Interviewer: The target is a cupin domain-containing protein from Actinomycetes, possibly one domain of it: MSKDIYSVDPSVLPWIPVIDGVAAKPLRFAGGGSGWASIVRIDPGCRVPKHRHSGEVQGVVLSGRCRYTDGSPWLEPGTYLHEADGAEDEVLACPDAGAEILFMVAGPRVEYLDADGAVIHVDDQRSKEAAYGAFCAERGLVPRDLKH

The starting design is a 68-residue minibinder: RRRRYRLPVYARIGGRRPRPVVSYAPPGELSDAIKAFARSQARAVLRDRGEDPDAAEISIEPVLIEER

Backbone model:
Amino acid sequence: MSKDIYSVDPSVLPWIPVIDGVAAKPLRFAGGGSGWASIVRIDPGCRVPKHRHSGEVQGVVLSGRCRYTDGSPWLEPGTYLHEADGAEDEVLACPDAGAEILFMVAGPRVEYLDADGAVIHVDDQRSKEAAYGAFCAERGLVPRDLKH
Amino acid sequence: RRRRYRLPVYARIGGRRPRPVVSYAPPGELSDAIKAFARSQARAVLRDRGEDPDAAEISIEPVLIEER
């Protein structure tokens, strides 16, 4: 396999619990530490709480439906989405079907916010790599090399 | 001076002893929003373990780890 090309079968990767109603399946951690790609699963009627990234985000809705809570319409499977660097967003999943979304993050950090805009939690590429490693260790799984 | 905390989160299910579920280190001082986030993380872990988070009595025992 060329060191310049990476692919992974998502069916062999675990869902890492994040918060109530939200799990993430890591696909890739950027080799230079500049971001990550993951599939996010949001249970029916649950949401990813308000947050902002330190870089742009691209994504594709894979299944179900989701909606940004800024008055935007429901996004159907196949929809491409883009979040500008530093955009604050909250993503709500369809009450019936939930949602799975591919997210490709081009920045090392995400900050979760309360209603007043105060930072209540910070993740970055390193903390997500550590969470993947810890999950695998806890389950007796051998972590795959996702750093590319 | 700012205080920093570690938030060990425990769950009691049925008549069993409370068990640790997560340990969360927030970026700053405690707030209700931070505690809610920690509970939400614990609920996700319980569900991943095949347990019903709604059947659990979840508690947080803050531990001061730093003053600035």

How does it sit?

Designer: Its first helix lies across the target's strands. Binder Phe37 packs against target Ile19, Tyr112, Ile120 and His121, while polar residues farther along the helix reach target Asp20, Glu138 and Arg139. All structures and outcomes here are computed predictions, not measurements.

Interviewer: The first design puts glutamate in place of Ala25, a loop residue with no steady contact, and glycine in place of Ala44, which rests on target Ile19. Help or hurt?

Designer: It is predicted to help, and both substitutions carry forward. Glu25 makes no lasting contact, and Gly44 only grazes target Pro17, Ile19 and Asp20. Losing the methyl group may let the helix settle closer, though neither change is tested alone.

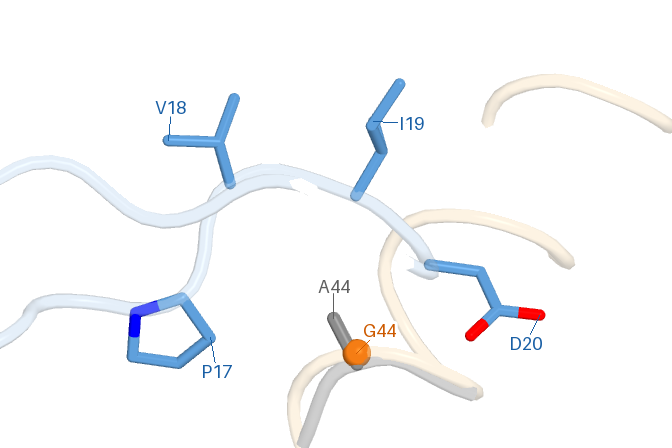
Glycine in place of Ala44 near target Pro17, Ile19 and Asp20, with old side chains gray, new ones orange and target residues blue. Only one of the repeated predictions is pictured each time, with dashes for its possible hydrogen bonds; the discussion ignores those that don't recur across predictions.

Interviewer: Do tyrosine in place of Ile34 and leucine in place of Phe37, both of which contact target Ile120, make association less stable?

Designer: Yes, far less stable in the prediction, with no reliable placement of the binder. Leucine may underfill the aromatic ring's site, or tyrosine may crowd Ile120.

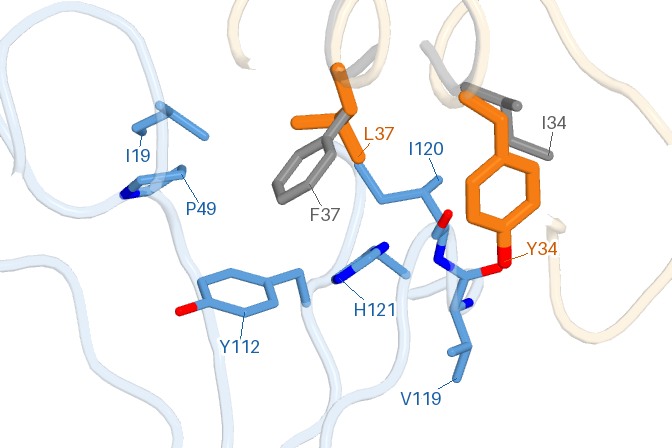
Leu37 and Tyr34 overlaid on the earlier pose, near target Ile19, Tyr112, Ile120 and His121.

Interviewer: Take arginine in place of Ala33, asparagine for Gln41, lysine for Gly44 and phenylalanine for Arg49. Ala33 touches target Ile120, Gln41 and Gly44 brush Ile19, and Arg49 pairs with Glu138. Would that likely compromise the hold?

Designer: Yes, severely, and the model cannot settle on an arrangement. A long lysine may not fit where glycine sat, but any of the four could contribute.

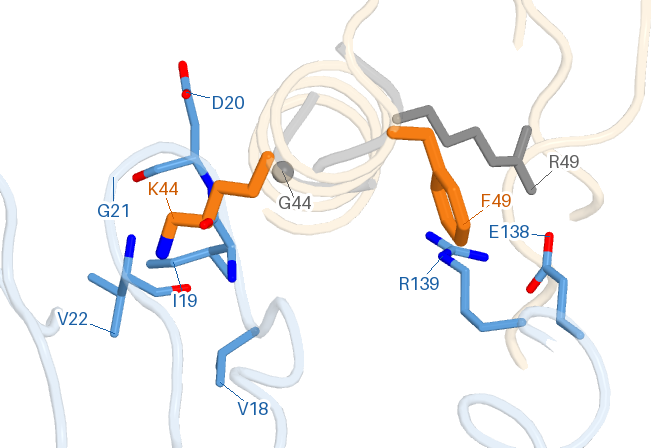
Phe49 and Lys44 overlaid on the earlier pose, near target Ile19, Asp20, Glu138 and Arg139.

Interviewer: What about histidine in place of Tyr24, a strand residue against target His121, with glutamate in place of the central Phe37?

Designer: That is predicted to hurt badly, leaving the binding geometry uncertain. Burying a charge among the target's isoleucines is probably costly, although histidine may share the blame.

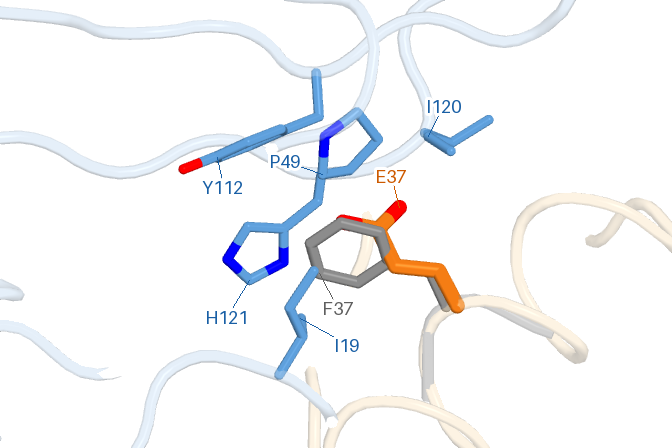
Glu37 overlaid on the earlier pose, near target Ile19, Tyr112, Ile120 and His121.

Interviewer: Binder Pro27, in a loop, now lies on target Val119 and Ile120, and Arg47 pairs with target Asp20. Is association less stable with alanine in place of Pro27 and threonine in place of Arg47?

Designer: Yes, much less, by the prediction, and no convincing complex emerges. Proline may both stiffen the loop and supply nonpolar packing, though its effect is not isolated.

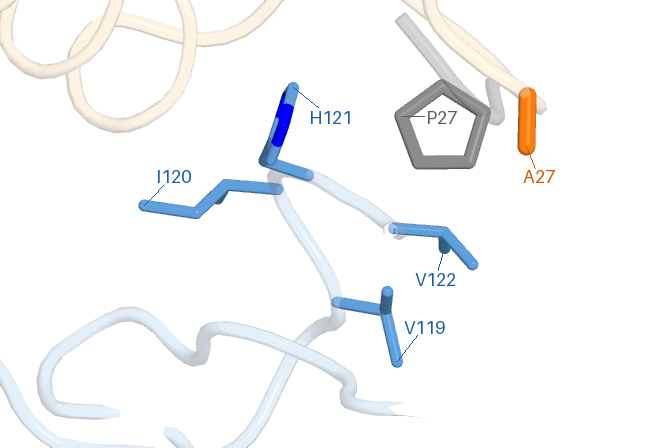
Ala27 overlaid on the earlier pose, near target Val119, Ile120, His121 and Val122.

Interviewer: Would asparagine in place of Gly44, beside target Ile19, and methionine in place of Asp48, which touches target Pro17 and pairs with Arg139, compromise the hold?

Designer: Yes, the expected loss is large, with no dependable pose. Crowding at position 44 is again plausible, but I cannot separate it from the change at 48.

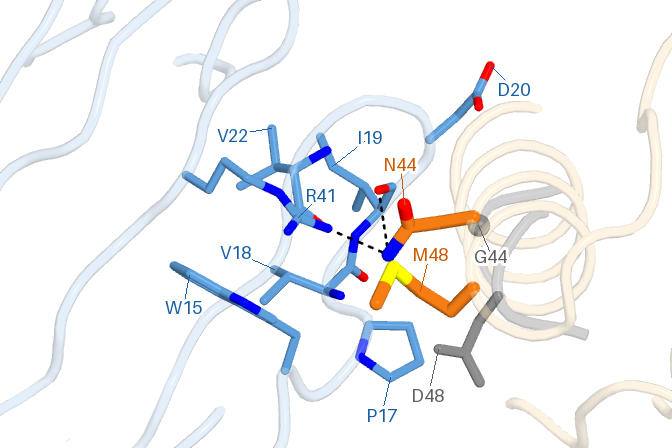
Met48 and Asn44 near target Pro17, Ile19 and Asp20.

Interviewer: Now asparagine in place of Phe37, alanine for Arg43, glutamate for Arg47 and serine for Asp48. Phe37 fills the nonpolar site, both arginines pair with target Asp20, and Asp48 pairs with target Arg139. Help or hurt?

Designer: It hurts greatly in the model, which finds no trustworthy placement. The ring and the pairing with Asp20 go together, and Glu47 might repel that aspartate.

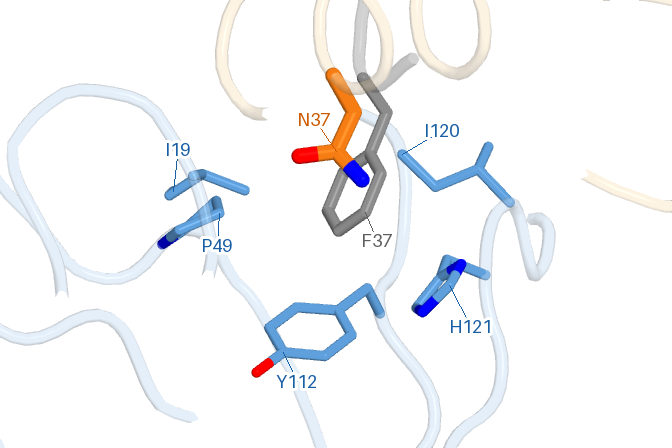
Asn37 overlaid on the earlier pose, near target Ile19, Tyr112, Ile120 and His121.

Interviewer: Do tyrosine in place of that same Phe37 and glutamine in place of Arg49, the partner of target Glu138, destabilize association?

Designer: No, predicted stability is about the same, so the best design so far stands. Tyr37 keeps phenylalanine's partners, Gln49 just brushes Glu138, and binder Ala33 gains contact with target Asp114. An aromatic ring seems to suit this site, and the salt bridge looks dispensable.

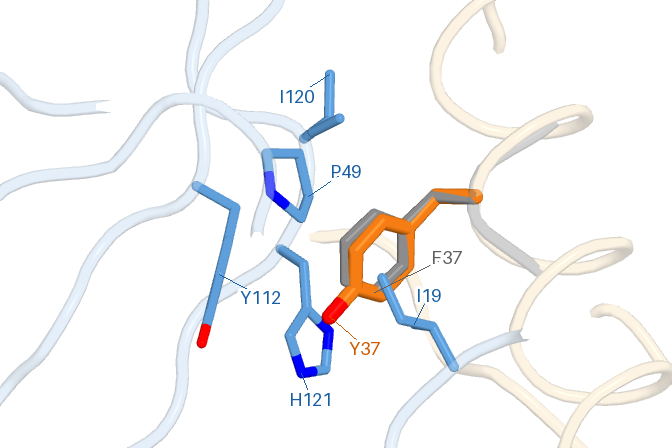
Tyrosine in place of Phe37 among target Ile19, Tyr112, Ile120 and His121.

Interviewer: Consider leucine in place of Pro27, valine for Ala33, asparagine for Ser40 and phenylalanine for Arg47. The first two positions contact target Ile120, Ser40 hydrogen-bonds to target Asp20, and Arg47 pairs with it. Is the hold likely compromised?

Designer: Yes, heavily, and the modelled placement becomes unreliable. Disturbing the Ile120 and Asp20 contacts together may be too much.

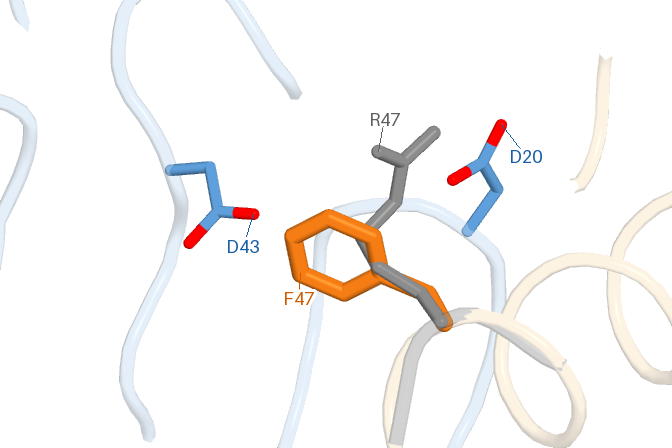
Phe47 overlaid on the earlier pose, near target Asp20 and Asp43.

Interviewer: Does valine in place of both Ala33 and Ile34, helix neighbors on target Ile120, help or hurt?

Designer: It is predicted to hurt a great deal, with no clear pose. The contacts don't explain this, though adjacent beta-branched valines could strain the helix.

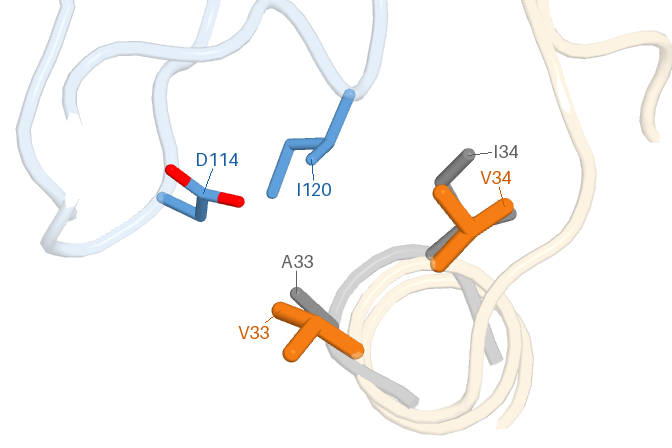
Val33 and Val34 overlaid on the earlier pose, near target Asp114 and Ile120.

Interviewer: With threonine in place of Tyr24, against target His121, and alanine in place of Ile34, against target Ile120, is association less stable?

Designer: No, it is predicted to become more stable, making this the best design so far. Thr24 hardly reaches His121, Ala34 still meets Ile120, and binder Pro27 adds contact with target Val122. Smaller side chains may let the loop nestle in, and alanine favors a helix.

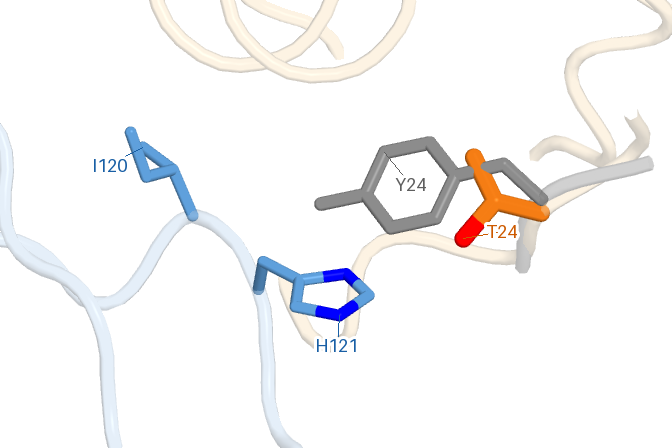
Threonine in place of Tyr24 near target Ile120 and His121.

Interviewer: Next is tyrosine in place of Pro8, threonine for Ser31, serine for Asp48 and glutamate for Val63. Pro8 and Val63 lack steady contacts, Ser31 skims target Ile120, and Asp48 meets target Pro17 and Arg139. Would the hold suffer?

Designer: Unlikely; the modelled hold tightens, and all four carry forward. Ser48 stays on Pro17 and hydrogen-bonds to Arg139 through side chain and backbone, while binder Val45 gains contact with Pro17. The other three show no change in contacts. Serine may allow a snugger fit, but the credit is shared.

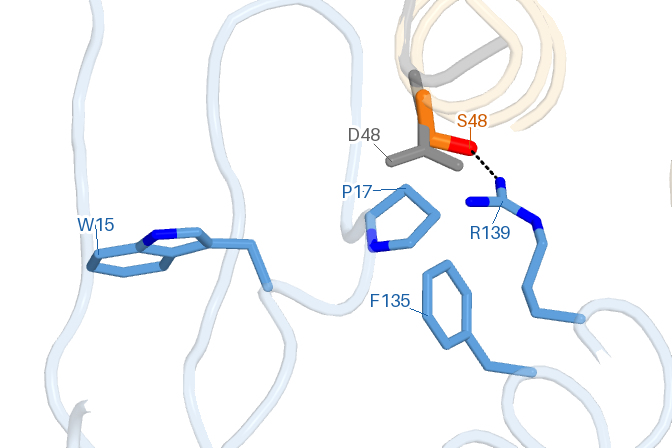
Serine in place of Asp48 near target Trp15, Pro17, Phe135 and Arg139.

Interviewer: Do glycine in place of Arg49, paired with target Glu138, and glutamate in place of Ala55, a loop residue away from the interface, help or hurt?

Designer: Neither, in the prediction, so they are not kept. Gly49 only skims target Arg139, and Glu55 has no steady partner. The lost salt bridge probably contributes little.

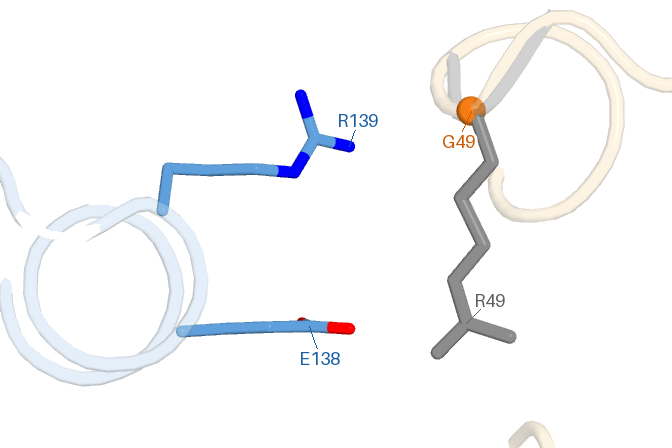
Glycine in place of Arg49 near target Glu138 and Arg139.

Interviewer: Does glutamate in place of both Ala33, on target Ile120, and Arg49, opposite target Glu138, destabilize association?

Designer: No, computed stability is about the same, and neither is kept. Glu33 touches Ile120 and Asp114 despite sharing the latter's charge, Glu49 grazes target Arg139, and binder Ser48 loses its backbone bond there. Water may screen these charges at the interface's edge.

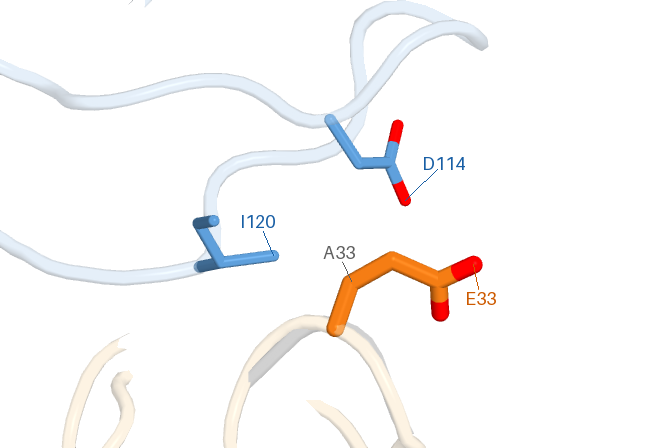
Glutamate in place of Ala33 near target Asp114 and Ile120.

Interviewer: Binder Ser40 rests on target Ile19 and hydrogen-bonds to Asp20, which Arg43 also pairs with. Would tyrosine in place of Ser40 and alanine in place of Arg43 compromise the hold?

Designer: Yes, it is expected to weaken, so both are dropped. Packing and the bond between backbones survive, but the serine hydroxyl's bond and the salt bridge vanish. Those polar contacts probably help fix the helix against Asp20.

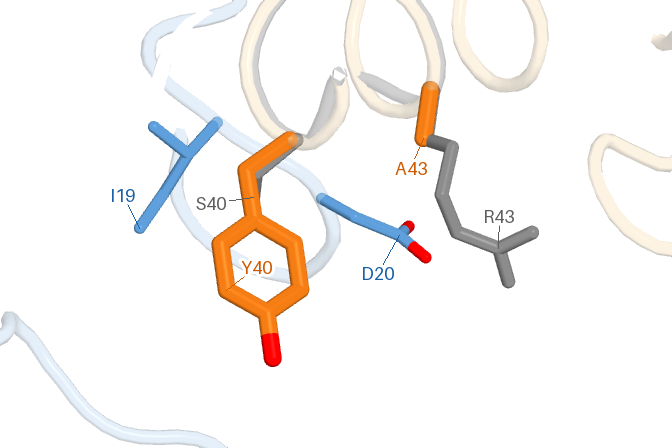
Tyr40 and Ala43 near target Ile19 and Asp20.

Interviewer: Help or hurt: valine in place of Ala33, on target Ile120, and tryptophan in place of Ser48, on target Pro17 and Arg139?

Designer: Neither, by the model, so the best design so far stays. Val33 adds target Asp114. Trp48 bonds to target Trp15's backbone and spreads over Pro17, Phe135, Glu138 and Arg139, while binder Val45 reaches Phe135. There appears to be room here, but more contact brings no predicted gain.

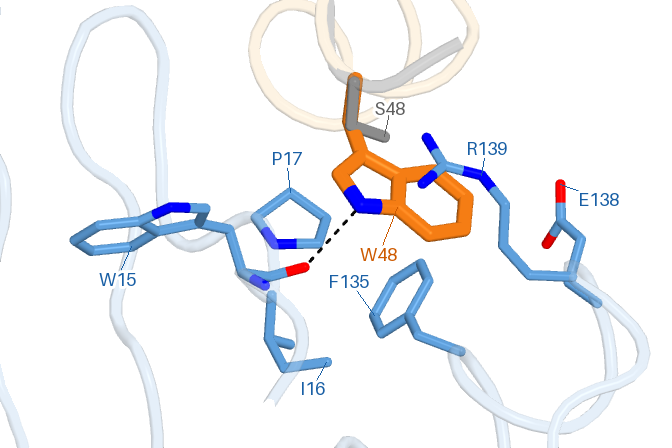
Tryptophan in place of Ser48 near target Trp15, Pro17, Phe135, Glu138 and Arg139.

Interviewer: Is association less stable with methionine in place of Gln41, which skims target Val18, Ile19 and His121, and asparagine in place of Arg47, paired with target Asp20?

Designer: No, the prediction is about level, and neither carries forward. Met41 packs against His121, binder Thr24 hydrogen-bonds to it, and Asn47 scarcely reaches Asp20. Either gains offset the loss, or that salt bridge matters little.

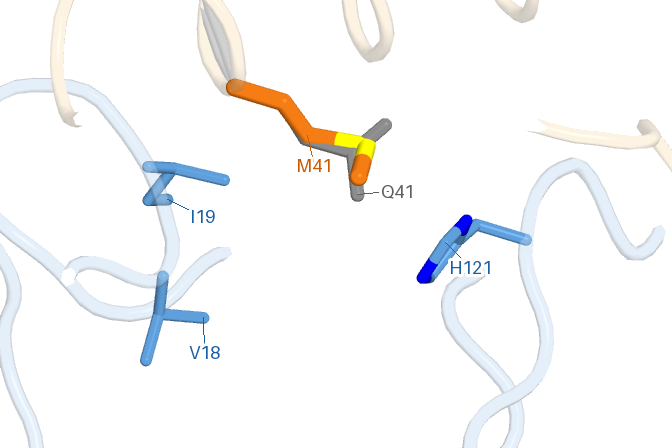
Methionine in place of Gln41 near target Val18, Ile19 and His121.

Interviewer: Would asparagine in place of Arg47 and glutamine in place of Arg49, the partners of target Asp20 and Glu138, compromise the hold?

Designer: Unlikely; the predicted hold stays about the same, and neither is kept. Asn47 has no steady contact, and Gln49 hydrogen-bonds to Glu138. Neither salt bridge seems essential, perhaps because binder Arg43 still serves Asp20.

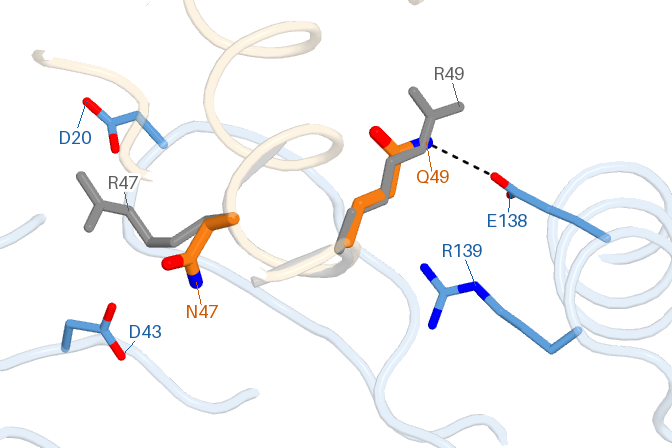
Gln49 and Asn47 near target Asp20, Glu138 and Arg139.

Interviewer: Which design is best overall?

Designer: The one carrying Tyr8, Thr24, Glu25, Thr31, Ala34, Gly44, Ser48 and Glu63. It is predicted to bind far better than the start, with a confidently modelled interface: RRRRYRLYVYARIGGRRPRPVVSTEPPGELTDAAKAFARSQARGVLRSRGEDPDAAEISIEPELIEER

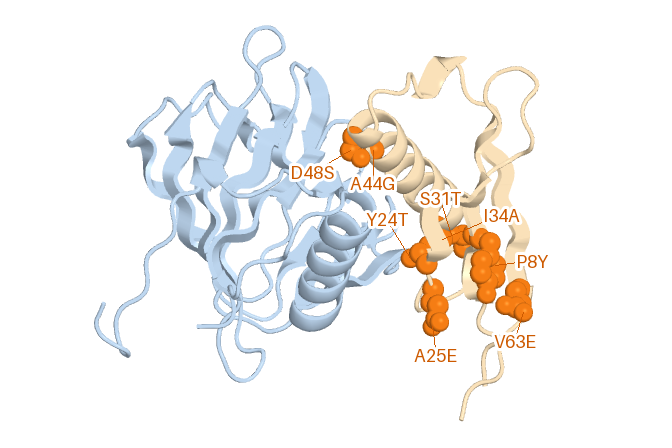
The whole final complex, with the target pale blue, the binder pale orange and side chains that differ from the start as orange spheres.

Interviewer: What does this target want from a binder?

Designer: The predictions favor an aromatic ring at binder position 37 against target Ile19, Tyr112, Ile120 and His121, with Pro27 covering target Val119 through Val122. They favor small residues at binder positions 34 and 44, Ser40 and Arg43 engaging target Asp20, and Val45 and Ser48 on target Pro17, with that serine bonding to Arg139. Binder positions 33, 47, 48 and 49 tolerate some variety, and extra contacts there need not pay.

They disfavor losing the ring at 37, replacing Pro27, enlarging position 44, placing valines at both 33 and 34, or giving up Ser40 and Arg43 together. Because substitutions always come in groups, each single-position preference remains an inference.